Fitting a nanobody to a calponin-homology domain

A methionine on a helix, with a phenylalanine about one turn away, gave a hydrophobic character to the site studied here. The target was a calponin-homology (CH) domain-containing protein from Hexacorallia, and the binder was a nanobody of 115 residues.

Target sequence: MTDSLPTTQNTKLKIGAKWDDEVVSDVCAWITKMTGDSLAHGDQDEFAKSLKTGTTLCKLANAIQPGVIKKPHLNPGKMGFKMMENIGWFVNFIKSYGVQEEYIFVTVDLYEKRNVWGVVLALRALKDKVAEKSG

Starting nanobody: EVQLVESGGGLVQAGESLRLSCAASGSTSSIYAMGWYRQPPGKQREGVAAITRRDEIDYAESVKGRFAISKANAKNTVYLQMNSLRPEDTAVYYCKVWSTLGDYWGQGTQVTVSS

The predicted pose of the binder on its target:
């Protein structure tokens, strides 16, 4: 079979190894430690909902580098552009903090749940960068 | 890539109206929301209005009831109808796009409201 199921190896590399509960749990525990905010992360939807307002992300940025986000929208209510603004400020922060370009996500990756796993990877990369700079 | 072309800025008297347009081109299928920001003289840039692909609309409190955002999907264009203009609405107005390829900004168009 040339369709002879290269799937065992290729499938794992191409489609199967996205959501890793241990990685997500570790990232969420770190964020809770840094911000005091609890994150639901039983699945991708719950994780994305926990972060959708961008408030926890702005708090995380300011916990890492005090004052880097000057006036975060901590109570955006249901105002979508305030939520997207929070997320965008966080994305700009992690770029300037030195997170590698391949881990940078865009606002709609989180806000529209286009690539929630990519958001997890960015947060892990940020955690590693913080540890690296702390020595 | 997404390119943005803004138009419609100018000088008007208080109480008059103005309509801004922002046309997007390029990878327009990637766009999830479009909106308007403004930067008043000597102040930080602030959000004015946004509209999502699903027609969810947000306004800044200071412009509710006076400004209306709308879109023409066939033209990939967002509009800002600004009514009952006040001197404090004087600012450079920027178009913004949120997309799967990133966030994109227009170059801005000046709106000046004389008293």
């Amino acid at each position: 079979m040339t369709d002879s199921l290269p799937t065992t190896q290729n499938t794992k590399l191409k489609i199967g190894a996205k959501w890793d509960d241990e990685v997500v749990s570790d990232v969420c525990a770190w964020i809770t430690k840094m911000t005091g905010d609890s994150l639901a992360h039983g699945d991708q939807d719950e994780f994305a909902k926990s972060l959708k307002t961008g408030t926890t992300l702005c708090k995380l940025a300011n916990a890492i580098q005090p004052g880097v986000i000057k006036k975060p929208h901590l109570n955006p209510g249901k105002m979508g552009f305030k939520m997207m603004e929070n997320i965008g400020w966080f994305v700009n922060f992690i770029k300037s903090y030195g997170v590698q370009e391949e881990y940078i996500f865009v606002t709609v990756d989180l806000y529209e749940k286009r690539n929630v796993w990519g958001v997890v990877l960015a947060l892990r990369a940020l955690k590693d960068k913080v540890a690296e700079k702390s020595g | 890539e997404v390119q943005l072309v803004e138009s419609g800025g100018g000088l008007v008297q208080a109480g008059e109206s103005l309509r801004l347009s922002c046309a997007a081109s390029g990878s327009t299928s990637s766009i999830y929301a479009m909106g308007w920001y403004r930067q008043p003289p000597g102040k930080q840039r602030e959000g004015v209005a946004a509209i999502t692909r699903r027609d969810e609309i947000d306004y800044a409190e200071s412009v509710k009831g006076r400004f209306a955002i709308s879109k023409a999907n066939a033209k990939n264009t967002v509009y800002l109808q600004m009514n009952s203009l006040r001197p404090e609405d004087t600012a450079v107005y920027y178009c913004k796009v949120w997309s799967t390829l990133g966030d994109y900004w227009g170059q801005g168009t000046q709106v000046t409201v004389s008293s």

All structures and binding changes described here were computed predictions, and none came from measurement. Residues are numbered sequentially along each chain, without an antibody numbering scheme.

The methionine was target M84 and the phenylalanine was F81. In the starting model, binder A33 and W98 lay against M84, while A50 and D58 met F81. Binder Y32 reached target V108, E112 and R114, binder Y37 rested on target E85, and binder D103 formed a hydrogen bond to target T107.

The first step concerned R54Y, in the binder's second complementarity-determining region (CDR2), and predicted binding improved. Arginine and tyrosine both only grazed target E112, so the visible changes lay elsewhere. Binder Y32 gave up its packing and hydrogen bond with target R114, settled against M84 and Y111, and formed a hydrogen bond to E112. The benefit may therefore have been indirect. R54Y was carried forward.

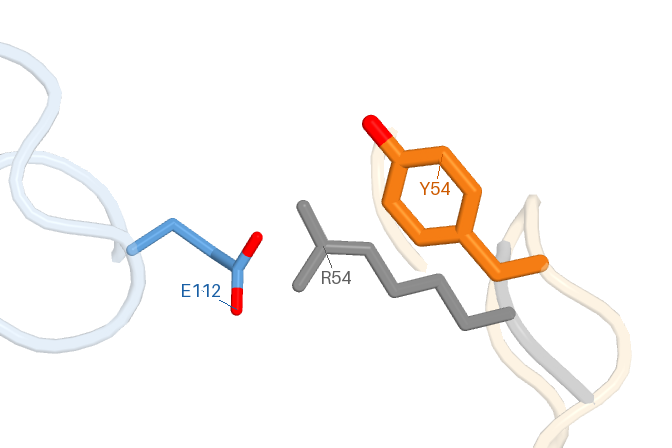
R54Y beside target E112, with the old side chain in gray, the new one in orange and the target in blue. Throughout, dashed lines are the polar contacts of just the one model drawn; the text counts only contacts that most of the models share.

Computationally, the binder carrying Y32F in CDR1 bound less well than the best design so far. Phenylalanine still lay against target V108, Y111 and E112, but it lost contact with M84 and had no hydroxyl to donate a hydrogen bond to E112. Either loss could have mattered in this background, and the tyrosine stayed.

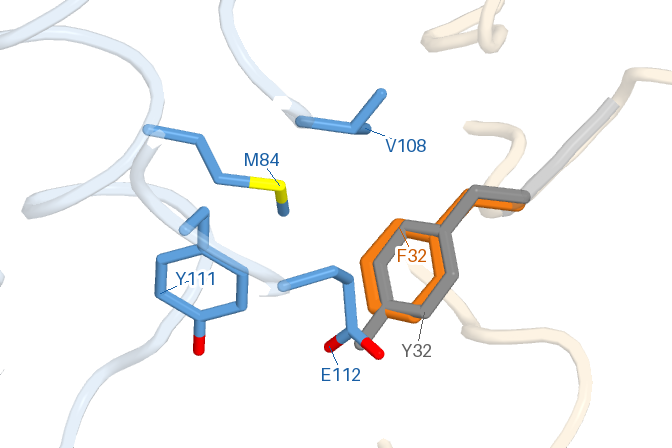
Y32F among target M84, V108, Y111 and E112.

The W98N mutant, altered in CDR3, looked like a large setback in the model. Tryptophan had spanned target F81, M84 and T107, whereas the small, polar asparagine reached only M84. Binder A33 picked up a contact with M84, which apparently did not make up for the missing ring here. The variant was set aside.

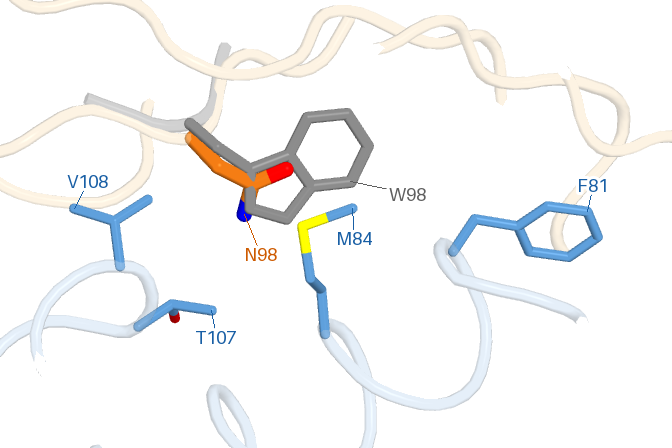
W98N with target F81, M84, T107 and V108.

The Y32N variant was expected to bind far more weakly than the best design so far. Asparagine retained target V108 and E112 as neighbors but lost M84, Y111 and the hydrogen bond to E112, while binder D58 gained packing against target G80. Since phenylalanine had cost less, the aromatic ring probably supplied much of this position's value. The mutation was not kept.

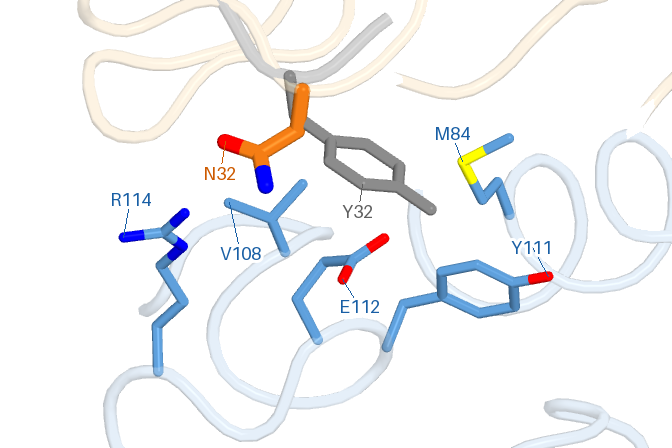
Y32N with target M84, V108, Y111, E112 and R114.

Next came A50R in CDR2, for which predicted binding worsened. Alanine had touched only target F81. Arginine reached G80 and M84 as well, and binder Y37 gained a hydrogen bond to target E85. The added contacts may have been outweighed by the cost of pressing a long, charged side chain against a hydrophobic surface. Alanine was retained.

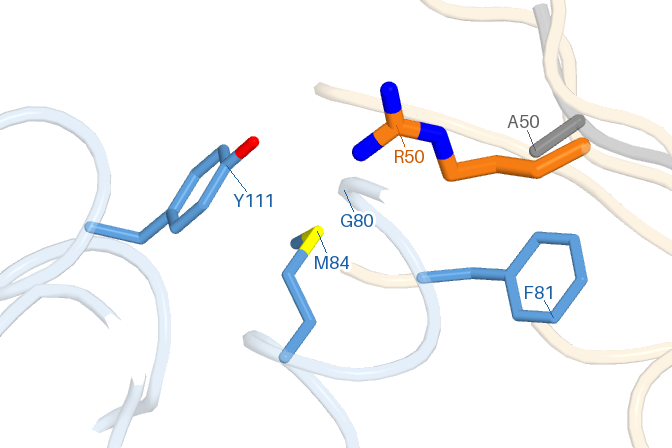
A50R with target G80, F81, M84 and Y111.

In the calculation, a binder combining Y32F, R53K and W98N compared favorably with the best design so far. F32 lacked the hydrogen bond to target E112 but this time kept its packing against M84, as well as V108, Y111 and E112. N98 again held M84 and gave up F81 and T107. At position 53 in CDR2, neither arginine nor lysine made a lasting contact with the target.

These contacts did not explain the gain, and R53K was never tried alone, so no single mutation could take the credit. Two mutations that were unfavorable separately had become part of a favorable combination, a reminder that effects need not add. All three were carried forward alongside R54Y.

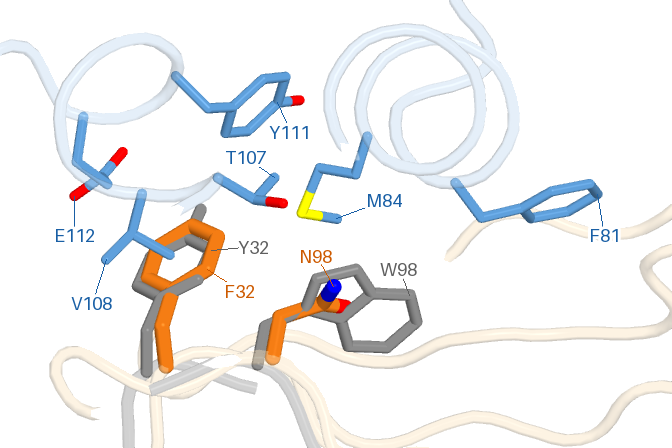
Y32F and W98N with target F81, M84, T107, V108, Y111 and E112.

The F32A mutant appeared to be a large step backward in predicted binding. Phenylalanine had covered target M84, V108, Y111 and E112, and alanine reached only V108. Binder K53 also came close to target R114, bringing positive charges together. As with asparagine, the result suggested that this patch needed the broad face of a ring, and F32 stayed.

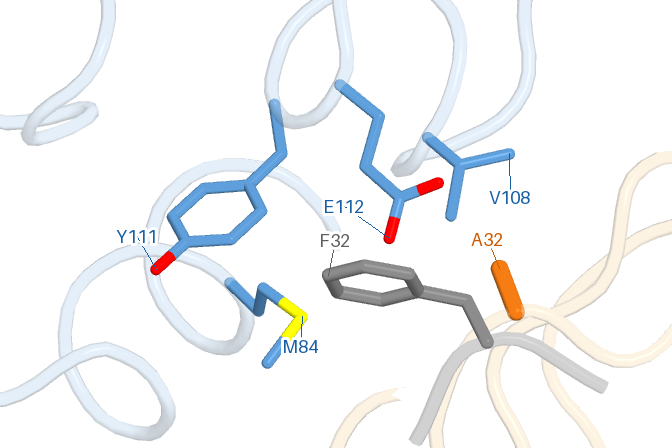
F32A with target M84, V108, Y111 and E112.

The Y59L variant, changed in CDR2, was predicted to bind about as well as the best design so far. Both side chains merely brushed target M79 and F81, so the exchange probably had little to disturb. With no clear gain, tyrosine was kept.

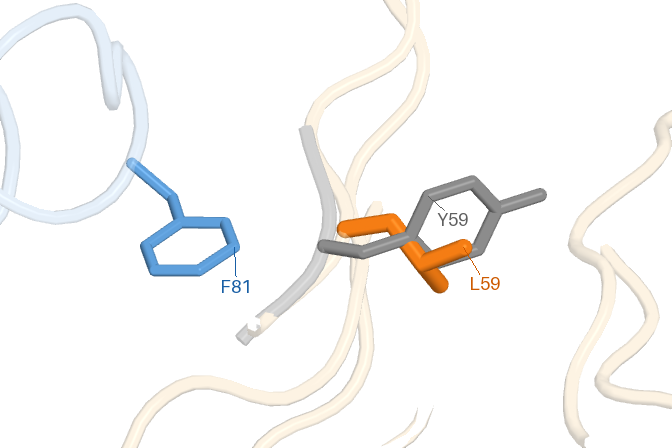
Y59L near target F81.

The following step brought N98W, T100S and L101R together in CDR3, and computed binding worsened. Tryptophan recovered target F81 and T107 in addition to M84. However, binder T100 had rested against target V108 and R114, which serine scarcely reached. Position 101 stayed at the fringe of target V106, and binder K53 again approached the like charge of R114. Losing the threonine methyl group or adding positive charge could have hurt, but the effects could not be separated. None of the three was retained.

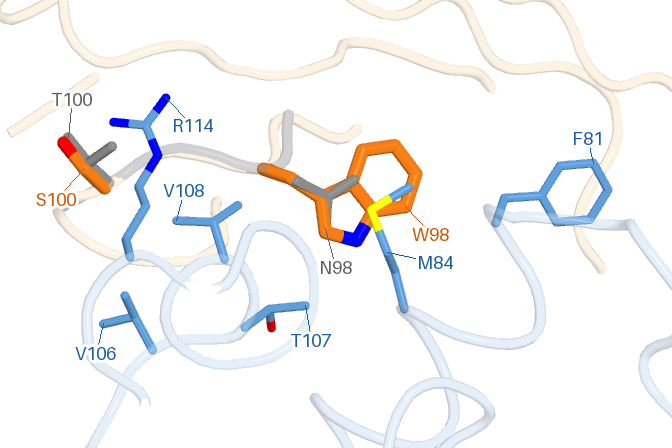
N98W and T100S with target F81, M84, V106, T107, V108 and R114.

As modelled, the binder carrying S99Q in CDR3 bound far less favorably than the best design so far. Serine had made only glancing contact with target V106 and V108. The glutamine variant could not be placed reliably on the target, which left no new contacts to interpret, and it was discarded.

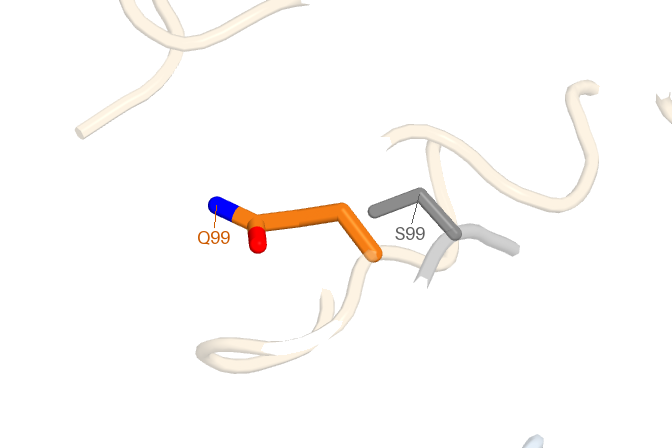
S99Q in the binder, with no target residue near enough to be drawn.

The mutant with D58S, T100S and L101I looked much worse in the prediction. In CDR2, D58 had lain against target M79 and F81 and formed hydrogen bonds to the backbone of G80 and F81. A branched carboxylate is well suited to accepting such bonds from neighboring amides. Serine kept the G80 bond and the F81 packing but lost M79 and the F81 bond. Meanwhile, T100S again gave up packing against target V108 and R114, and isoleucine at 101, like leucine, hardly met V106. Both serine substitutions plausibly contributed, although neither was isolated. The set was dropped.

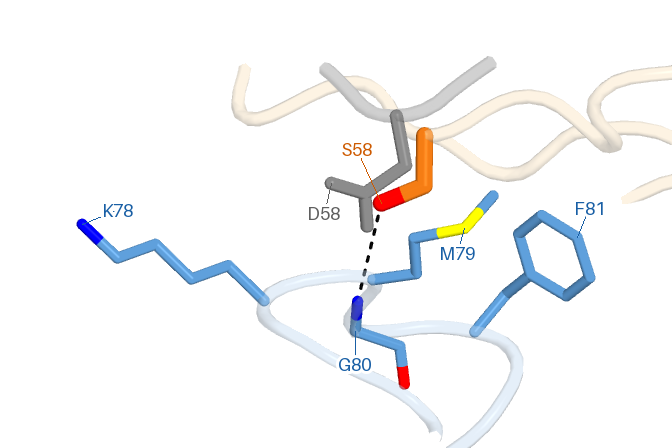
D58S with target K78, M79, G80 and F81.

The variant combining Y54L, S99Y and L101I was expected to bind much more weakly than the best design so far. The original residues had only skimmed the target, Y54 at E112, S99 at V106 and V108, and L101 at V106. No dependable arrangement of the new complex emerged. Bulk at position 99 was a reasonable suspect after the glutamine result, but the other mutations could not be cleared, and none was kept.

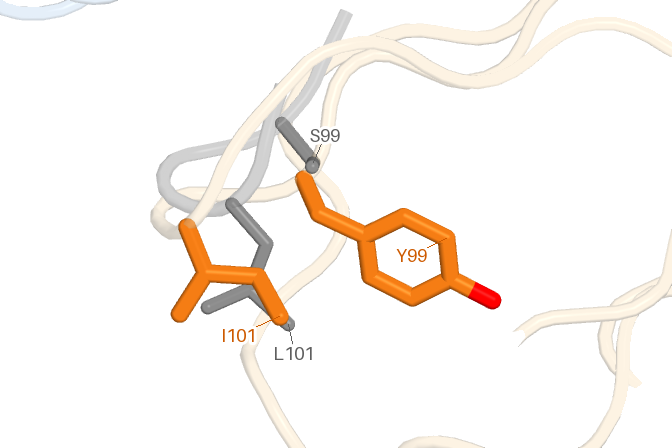
S99Y and L101I in the binder, with no target residue within drawing range.

For S99A, predicted binding fell sharply. Alanine grazed target V106 and V108 much as serine had, but neighboring binder T100 lost its packing against V108. Excess bulk could not account for this result. The serine hydroxyl may instead have helped to hold CDR3 in shape, and serine remained.

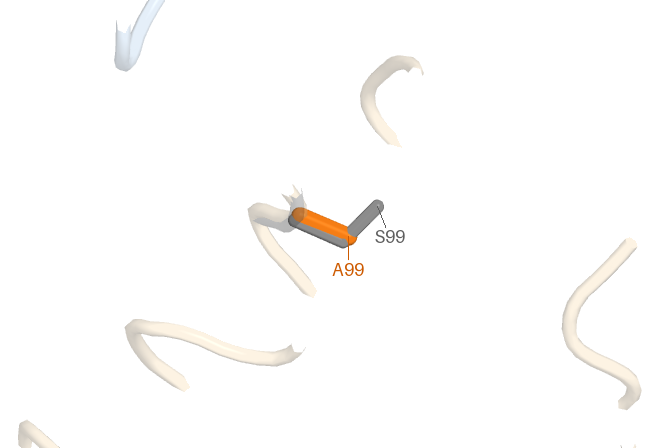
S99A, with the old binder laid onto the new pose and no target residue close enough to show.

Computationally, the binder carrying G102D in CDR3 fared far worse than the best design so far. Glycine had been in marginal contact with target V106, and aspartate added only a faint contact with target K95. These contacts offered little explanation. Glycine permits backbone angles and tight spaces that other residues tolerate poorly, and the loop may have depended on that freedom. The mutation was rejected.

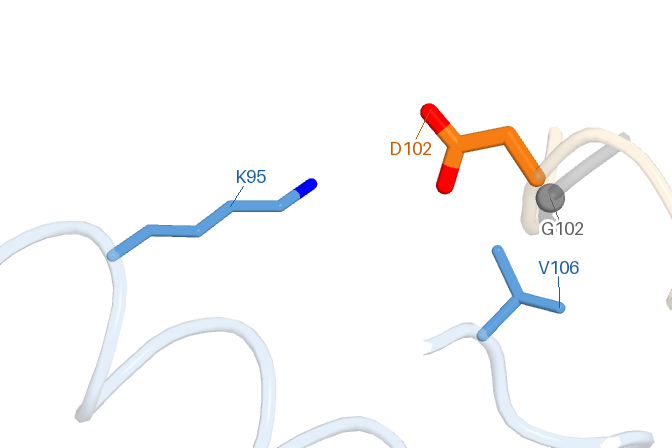
G102D near target K95 and V106.

The G102K mutant looked like a large loss in modelled binding. Where glycine had sat at the edge of target V106, lysine gave no trustworthy placement of the binder. Opposite charges had now both fared badly, which pointed to a need for glycine itself more than to one particular repulsion. G102 stayed.

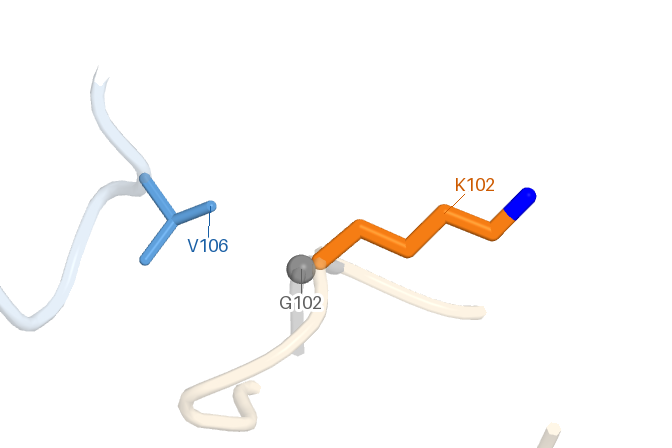
G102K near target V106, with the variant laid onto the earlier design's pose.

The S99T variant was predicted to bind far more weakly than the best design so far. Threonine preserved the hydroxyl and the light contact with target V106 and V108, so the contacts did not reveal the cause. Taken with the other substitutions at 99, the result suggested that the loop needed both the hydroxyl and the small, unbranched shape of serine. The mutation was not adopted.

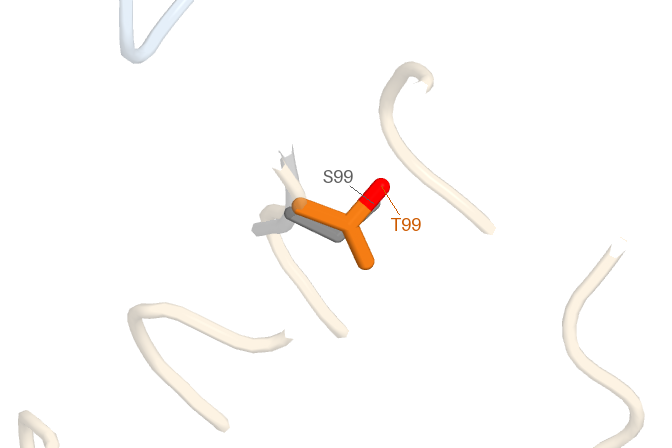
S99T in the binder, with no target residue close enough to appear.

The best design overall was thus the one carrying Y32F, R53K, R54Y and W98N. It was predicted to bind far better than the starting nanobody, and its interface was modelled with confidence.

Final nanobody: EVQLVESGGGLVQAGESLRLSCAASGSTSSIFAMGWYRQPPGKQREGVAAITKYDEIDYAESVKGRFAISKANAKNTVYLQMNSLRPEDTAVYYCKVNSTLGDYWGQGTQVTVSS

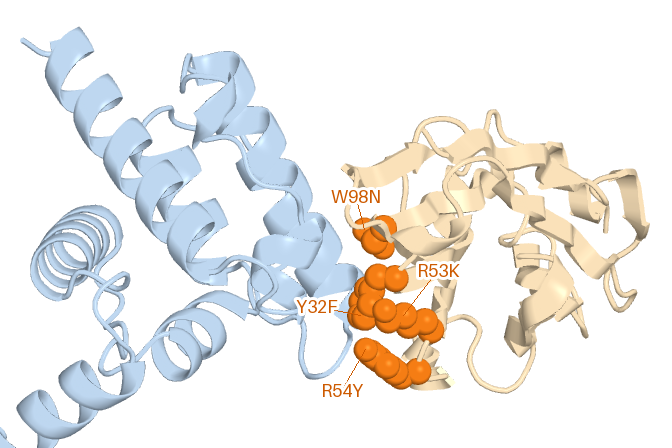
The whole final complex, with the target in pale blue, the binder in pale orange and the side chains that differ from the start as orange spheres.

Against this target, the predictions favored an aromatic ring at binder position 32 to cover target M84, V108, Y111 and E112, and a small alanine at 50 against target F81. They also appeared to favor aspartate at 58 for the target backbone at G80 and F81, and threonine at 100 against target V108 and R114, although these two were changed only in combinations. Tyrosine was preferred to arginine at 54, while F32 and N98 were favored only as a set with K53. Binder Y37, Q44 and D103 completed the interface at target E85, K71 and T107, respectively, but were never varied.

The changes to avoid, by the same predictions, were removing the ring at 32, placing arginine at 50, and replacing S99 or G102. Those two small CDR3 residues hardly touched the target, yet every variant that altered either one was predicted to bind far worse.